# Shaping a minibinder against the ribonuclease P protein

The starting design is an 88-residue helical minibinder that rests its first helix across strands and a neighboring helix of its target, the ribonuclease P protein component from Planctomycetota. All structures and binding effects described here are computed predictions, not measurements.

Target sequence: MKRFSFPKKKRLVSNEQFKAVLSRSRRSSNGLLILYMAENDCGYCRLGVSIGKSSGNAVVRNRLKRLLREAFRQNQHQIPAGFDYVLMISPRWSRKSNVEKNLKLPIFEQVEASLLALINSNIKD

Starting design: DDDDNSLFFILIHGYTIAVDAVEAYLETGSEEKVFEVAKSHLKDAGFDLSRETVEELAKGFVDFAKKNGEVSLKKIMNNFDFVIKALQ

Here is the predicted structure of the unmutated complex.
């Protein structure tokens, strides 16, 4: 049995943690994701995920959240430790999906590639 | 607890809207564009605000952009109370 562990302490949960991340972060985005990334004091990754309500009903949004968390979890070996991350689905993606009249979840490979590209963009300064 | 209705949700989405609106003003100089961006992103996030409230937010973003002349994540967060008040 394969276990991917992301304990509660690795989640952004307090108002103060969140404000600190946003105020000190580097922001990157593309047509699928928005990423905020800031150094932290705890040495390990912490992740917050939020999905706008136009992305779908609660079932669809929960599936998107799981997809984002899974992409992050599976790639922790190449994601820099010591940073807080906030991930969102871009409004551009949500609007594009609605215009096409058949809301399609992004596939895992799209999310994975987008996440890694955005992280790399924030590091390369 | 419910991530969709938490203060976390309001802060993330409200902050993202503020950044995009301020960028829109700095790129275009258009107050109308700022209103359109704010309205569109508020709807996308799922906030159902009156036109008056959206106009007040847009004016706040324009005033912020004029005063600061740049997109600064720290400065936006430091002046964020009017966004949070509108979204709660």
């Amino acid at each position: 049995m394969k276990r991917f562990s992301f304990p509660k302490k690795k989640r952004l949960v307090s108002n103060e943690q969140f404000k600190a991340v946003l105020s000190r972060s580097r922001r990157s985005s593309n047509g699928l994701l928005i990423l905020y990334m800031a150094e932290n004091d705890c040495g390990y990754c912490r992740l917050g995920v939020s999905i706008g309500k136009s992305s779908g009903n609660a079932v669809v949004r929960n599936r998107l959240k799981r997809l984002l968390r899974e992409a992050f979890r599976q790639n922790q070996h190449q994601i820099p430790a010591g940073f807080d991350y906030v991930l969102m689905i871009s409004p551009r993606w949500s609007r594009k999906s609605n215009v096409e009249k058949n809301l399609k979840l992004p596939i895992f490979e799209q999310v994975e590639a987008s996440l890694l590209a955005l992280i790399n963009s924030n590091i390369k300064d | 607890d419910d991530d969709d209705n938490s203060l976390f949700f309001i802060l993330i989405h409200g902050y993202t809207i503020a950044v995009d609106a301020v960028e829109a003003y700095l790129e275009t100089g258009s107050e109308e564009k700022v209103f359109e961006v704010a309205k569109s992103h508020l709807k996308d996030a799922g906030f159902d605000l009156s036109r008056e409230t959206v106009e007040e937010l847009a004016k706040g973003f324009v005033d912020f952009a004029k005063k600061n002349g740049e997109v600064s994540l720290k400065k936006i967060m430091n002046n964020f109370d009017f966004v949070i008040k509108a979204l709660q």

On binder helix 1, F8, L11, I12 and Y15 cover a hydrophobic patch formed by target F18, L22, Y36, V86 and M88. Helix 2 meets the target's K53–S54 loop, P91 and R95, while helix 4 lies against target K19, L22, S23 and S25. Each mutant is built on and compared with the current lead, the best design so far.

## Helices 1 and 4 at the hydrophobic patch

The first mutation, L7H, replaces a leucine that rests against target N15. Predicted binding is about the same, and the starting design remains the current lead. Histidine only grazes N15, suggesting that this contact contributes little.

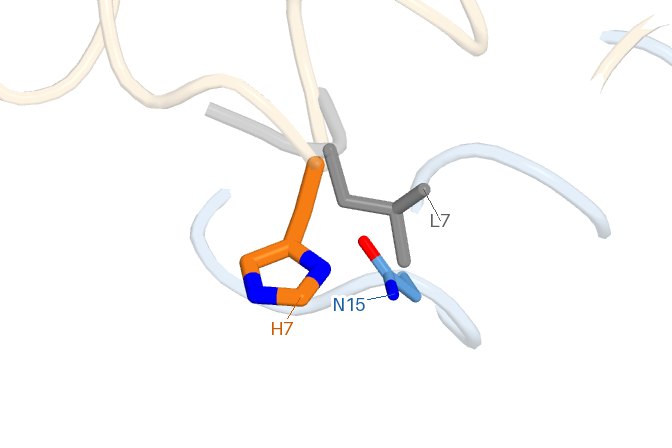
L7H beside target N15, with the old side chain in gray, the new one in orange and the target in blue. Each close-up shows one of several predicted models, with close polar atoms joined by dashes; the text counts only contacts that most of the models share.

T16I changes a threonine that hydrogen-bonds to target Y36 and lies against target M88. It is predicted to weaken binding greatly. The mutant cannot be placed reliably on the target, but isoleucine is larger and lacks the hydroxyl, so crowding and a lost hydrogen bond are plausible causes.

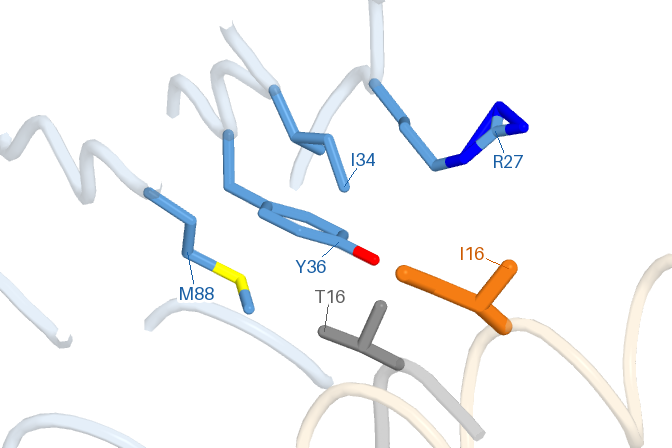
T16I with target R27, I34, Y36 and M88.

In helix 4, F80I alters a residue that has no persistent contact with the target. The mutation is predicted to strengthen binding and becomes part of the current lead. Isoleucine makes no lasting contact either, and binder L73 loses touch with target S25, so the contacts do not explain the gain.

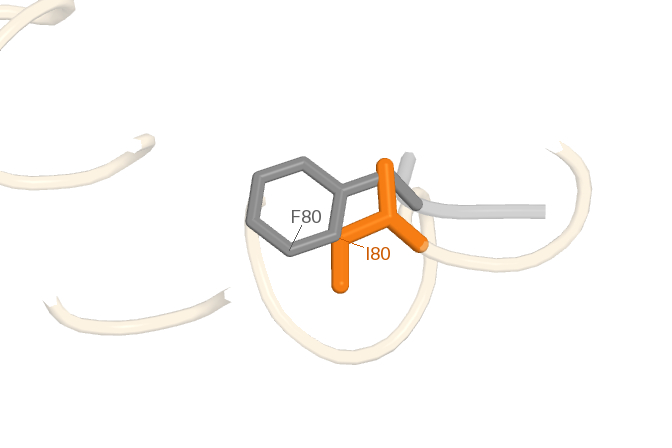
F80I, with no target residue near enough to show.

I12V shortens a side chain nestled among target F18, L22, V86 and M88. Binding is predicted to hold steady, and the current lead keeps isoleucine. Valine retains only the V86 and M88 contacts, so the reach to F18 and L22 appears dispensable.

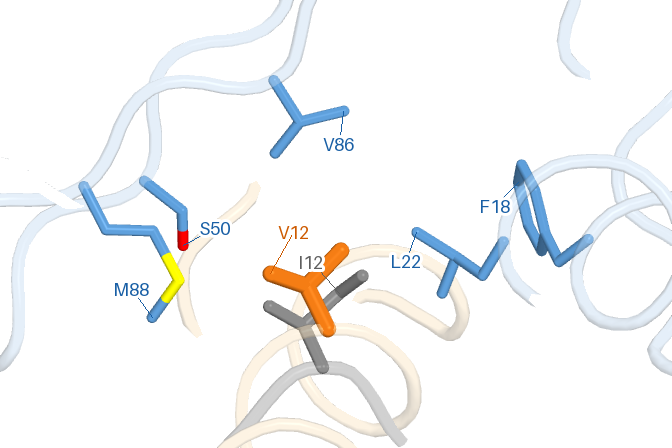
I12V with target F18, L22, S50, V86 and M88.

M77F puts a ring where methionine touches target L22 and S23. With little predicted effect on binding, it is not carried forward. Phenylalanine keeps both neighbors and adds target K19, a reminder that more contact need not bring a benefit.

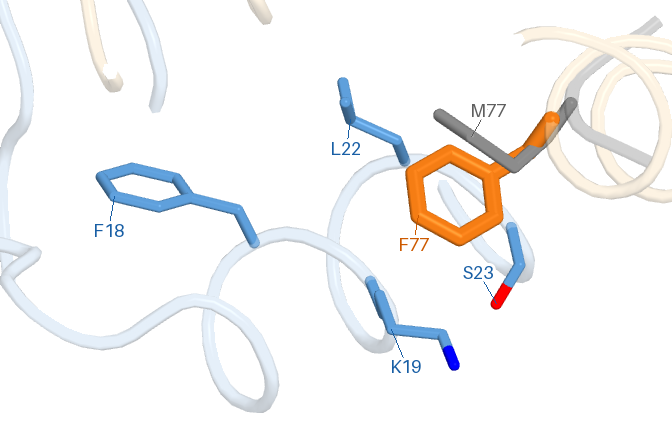
M77F with target F18, K19, L22 and S23.

I12F enlarges the isoleucine that meets target F18, L22, V86 and M88. This mutation is predicted to weaken binding. No dependable model of the complex emerges, though the ring may be too bulky for this central site.

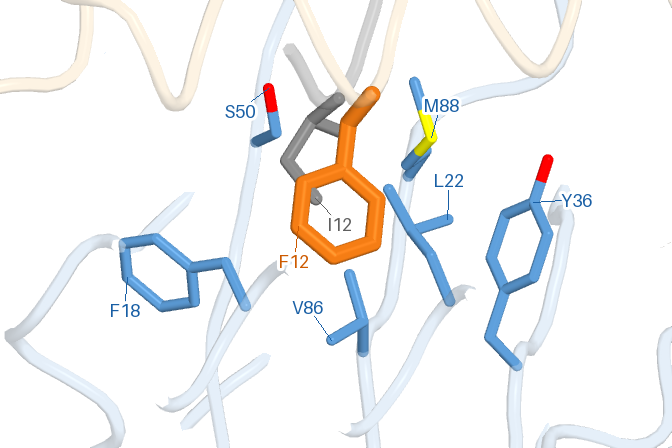
I12F with target F18, L22, Y36, S50, V86 and M88.

## Helix 2 and the middle of helix 1

S40T adds a methyl group to a serine that hydrogen-bonds to target R95. Predicted binding hardly moves, so serine stays. Threonine leans against R95 without the hydrogen bond, which suggests that either kind of contact will do.

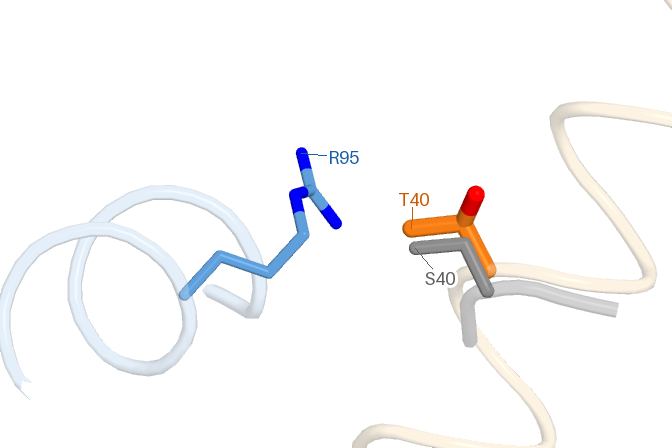
S40T beside target R95.

L11N places a polar amide where leucine touches target F18, K19 and L22. The swap is predicted to weaken binding. Asparagine hydrogen-bonds to target N15 instead, while binder D44 gains packing against target R95 and loses a backbone hydrogen bond with target K53. The new contacts probably cannot repay the lost hydrophobic burial.

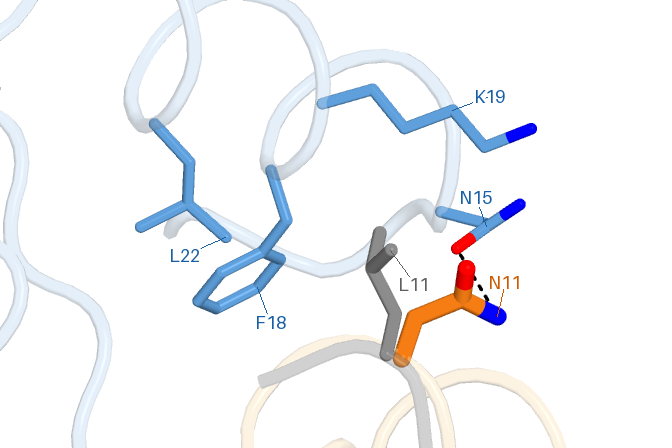
L11N with target N15, F18, K19 and L22.

Y15L replaces a tyrosine that lies against target L22 and Y36 and hydrogen-bonds to the L22 backbone. It is predicted to strengthen binding and joins F80I in the current lead. Leucine keeps both neighbors without the hydrogen bond, and binder L73 now reaches target Y36. The smaller side chain may let helices 1 and 4 close around that ring together.

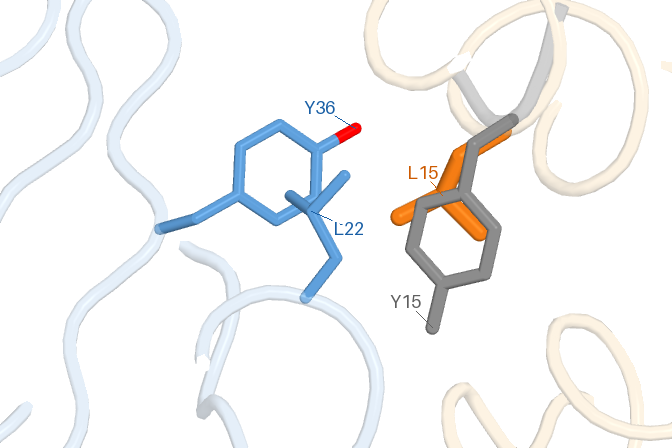
Y15L with target L22 and Y36.

D44I removes an aspartate that forms a salt bridge with target R95 and, through its backbone, hydrogen-bonds to target K53 and S54. The mutation is predicted to strengthen binding, and the mutant becomes the current lead. Isoleucine preserves the backbone pairing with both loop residues and settles against target P91, S94 and R95. Binder K43 gains a backbone hydrogen bond to target S54, and binder L73 meets target R27. Nonpolar packing seems worth more here than a salt bridge, whose partners must shed water to pair.

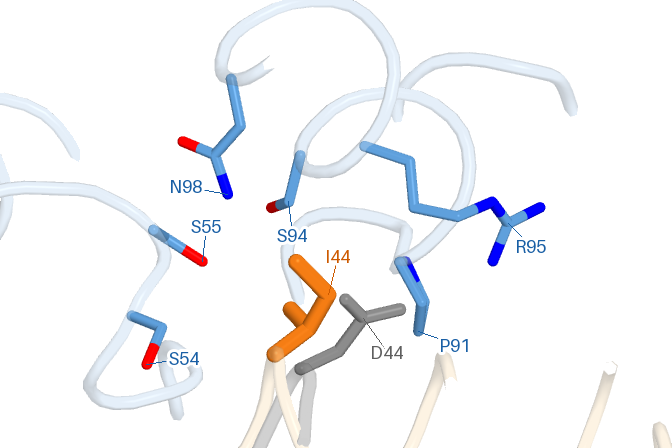
D44I with target S54, S55, P91, S94, R95 and N98.

## Around target R27 and the K53–S54 loop

V19R introduces a long, positive side chain where valine rests on target R27. It is predicted to weaken binding sharply. The bound arrangement is uncertain, but crowding and repulsion between the arginines are likely reasons.

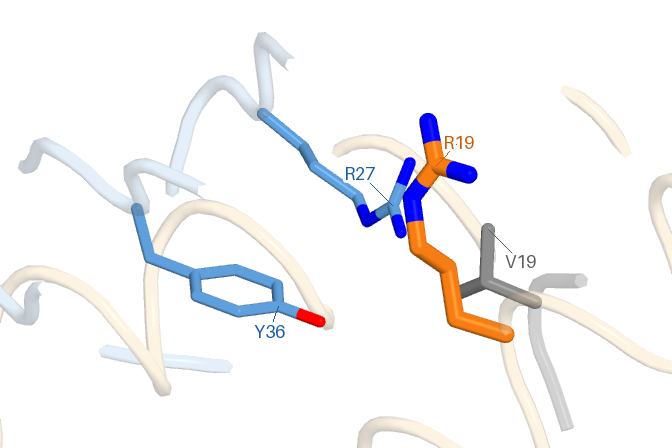
V19R overlaid on the current lead's pose, with target R27 and Y36.

G46H gives a side chain to a loop glycine that only brushes target K53 and S54. The prediction is much weaker binding. Histidine presses against both, but binder I44 and A45 lose their backbone hydrogen bonds with target K53. Binder K43 also loses its bond to target S54, although I44 gains contacts there. Glycine may permit the backbone shape needed to pair with this loop.

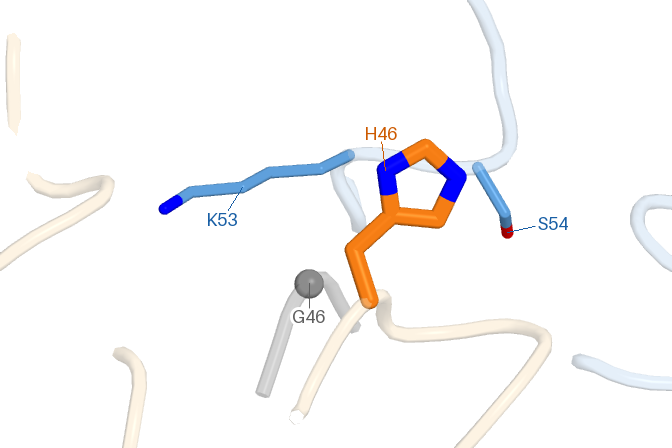
G46H beside target K53 and S54.

D20P exchanges an aspartate, salt-bridged to target R27, for proline. Binding is predicted to weaken severely. Proline finds no stable partner, binder L73 leaves target R27, and binder I44 trades its backbone bond with target K53 for another to S54. Besides removing the charge pair, proline probably distorts helix 1, since it has no backbone amide hydrogen to donate.

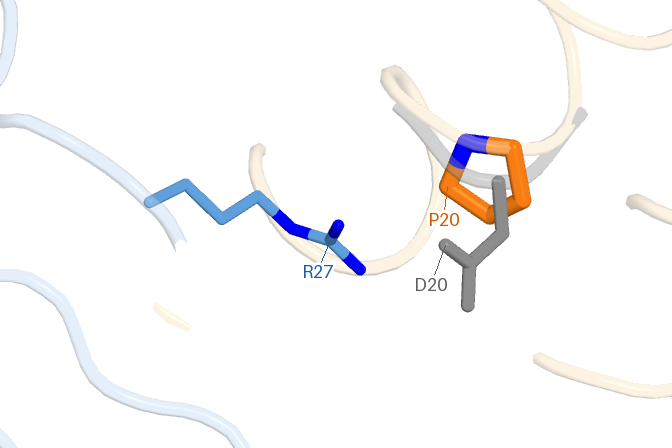
D20P beside target R27.

## The binder's N-terminus

D1Y replaces an aspartate that forms salt bridges with target R3 and R69 and a backbone hydrogen bond to target K65. This is predicted to weaken binding. Tyrosine lies against target L12, F18 and G48 instead, apparently a poor exchange for an acid among basic residues.

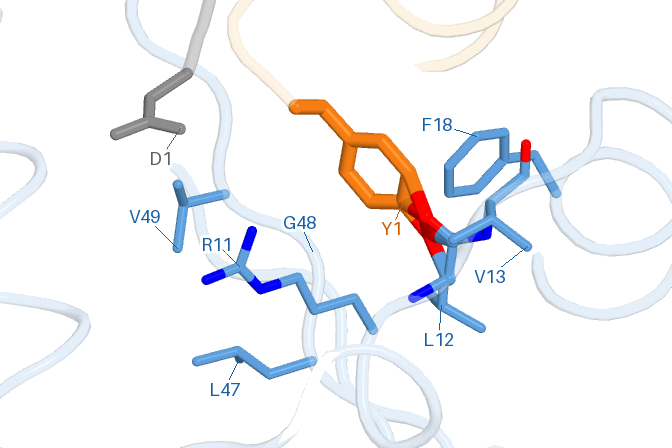
D1Y with target residues including R11, L12, F18 and G48.

## The target's strands and the surface near P91

I12F returns, now on a current lead whose isoleucine touches target L22, Y36, V86 and M88. Here too it is predicted to weaken binding. The ring keeps those neighbors and adds target F6, and binder E23 pairs with target R92. However, binder L11 loses target K19, and binder T16 shifts from target M88 to I34. The extra bulk seems to disturb the seating of helix 1.

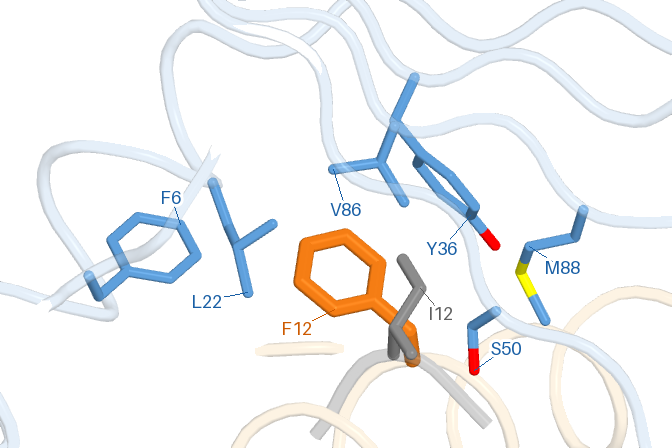
I12F with target F6, L22, Y36, S50, V86 and M88.

T16M substitutes a long, flexible side chain for the threonine that hydrogen-bonds to target Y36 and touches target M88 and P91. A large loss of binding is predicted. Methionine contacts target I34, M88 and P91 but makes no bond to Y36. Together with T16I, this points to a need for a small residue bearing a hydroxyl.

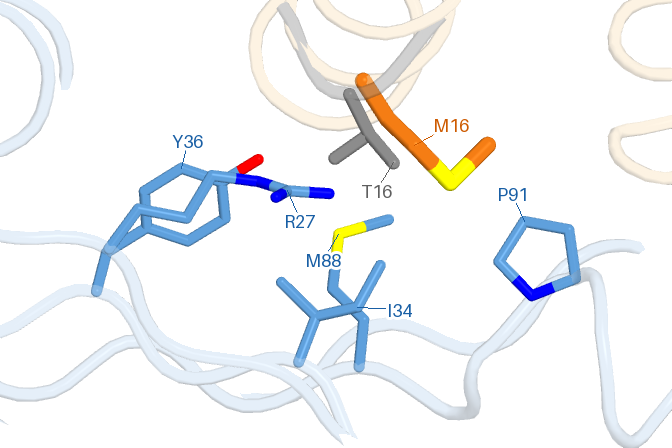
T16M with target R27, I34, Y36, M88 and P91.

I44K puts a positive charge where isoleucine sits against target P91, S94 and R95, its backbone paired with target K53 and S54. The mutation is predicted to weaken binding. Lysine hydrogen-bonds to target S94 and the P91 backbone but loses the R95 contact and the K53 pairing. Binder S40 also releases target R95, and binder D4 leaves target K53. Repulsion from R95 and poorer nonpolar packing may both contribute.

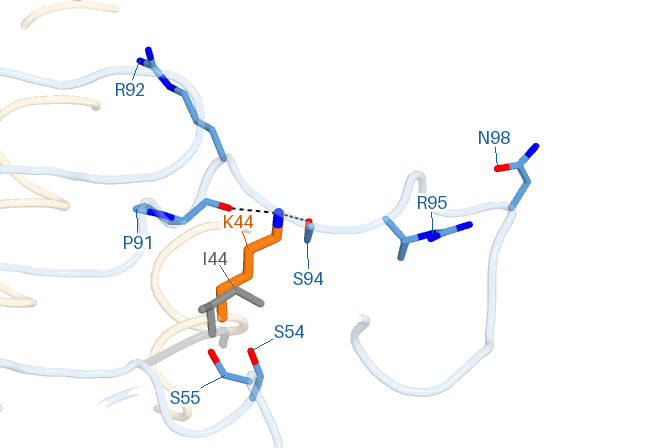
I44K with target residues including S54, P91, R92, S94 and R95.

## The whole interface

The best design carries F80I, Y15L and D44I, which together are predicted to strengthen binding greatly over the start. Its interface is modelled with confidence.

Final design: DDDDNSLFFILIHGLTIAVDAVEAYLETGSEEKVFEVAKSHLKIAGFDLSRETVEELAKGFVDFAKKNGEVSLKKIMNNIDFVIKALQ

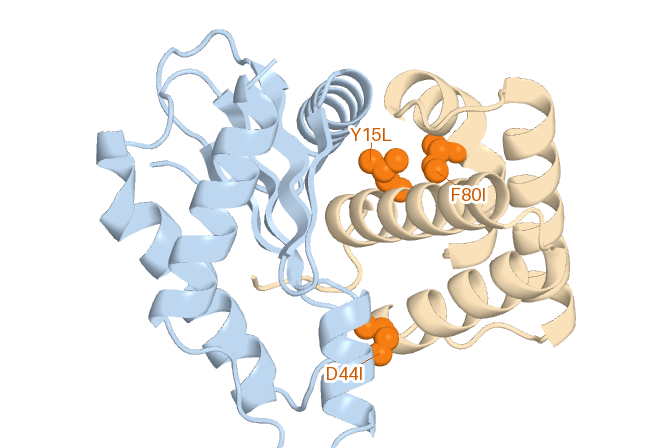
The final complex, with the target in pale blue, the binder in pale orange and the mutated side chains as orange spheres.

The predictions favor a binder whose first helix lays medium-sized aliphatic side chains at positions 11, 12 and 15 on the target's hydrophobic patch, with threonine at 16 to hydrogen-bond to target Y36. They favor V19 and D20 beside target R27, and an acidic first residue near target R3 and R69. At binder position 44 they prefer isoleucine to either charged residue tried, with G46 nearby and the backbone paired to the target's K53–S54 loop. Isoleucine is also preferred to phenylalanine at binder position 80, while positions 7, 40 and 77 tolerate the substitutions tried.

In the binder, the predictions argue against a polar residue at 11, an aromatic ring at 12, larger nonpolar residues at 16, proline at 20, bulk at 46, and positive charge at 19 or 44, where it faces the target's arginines.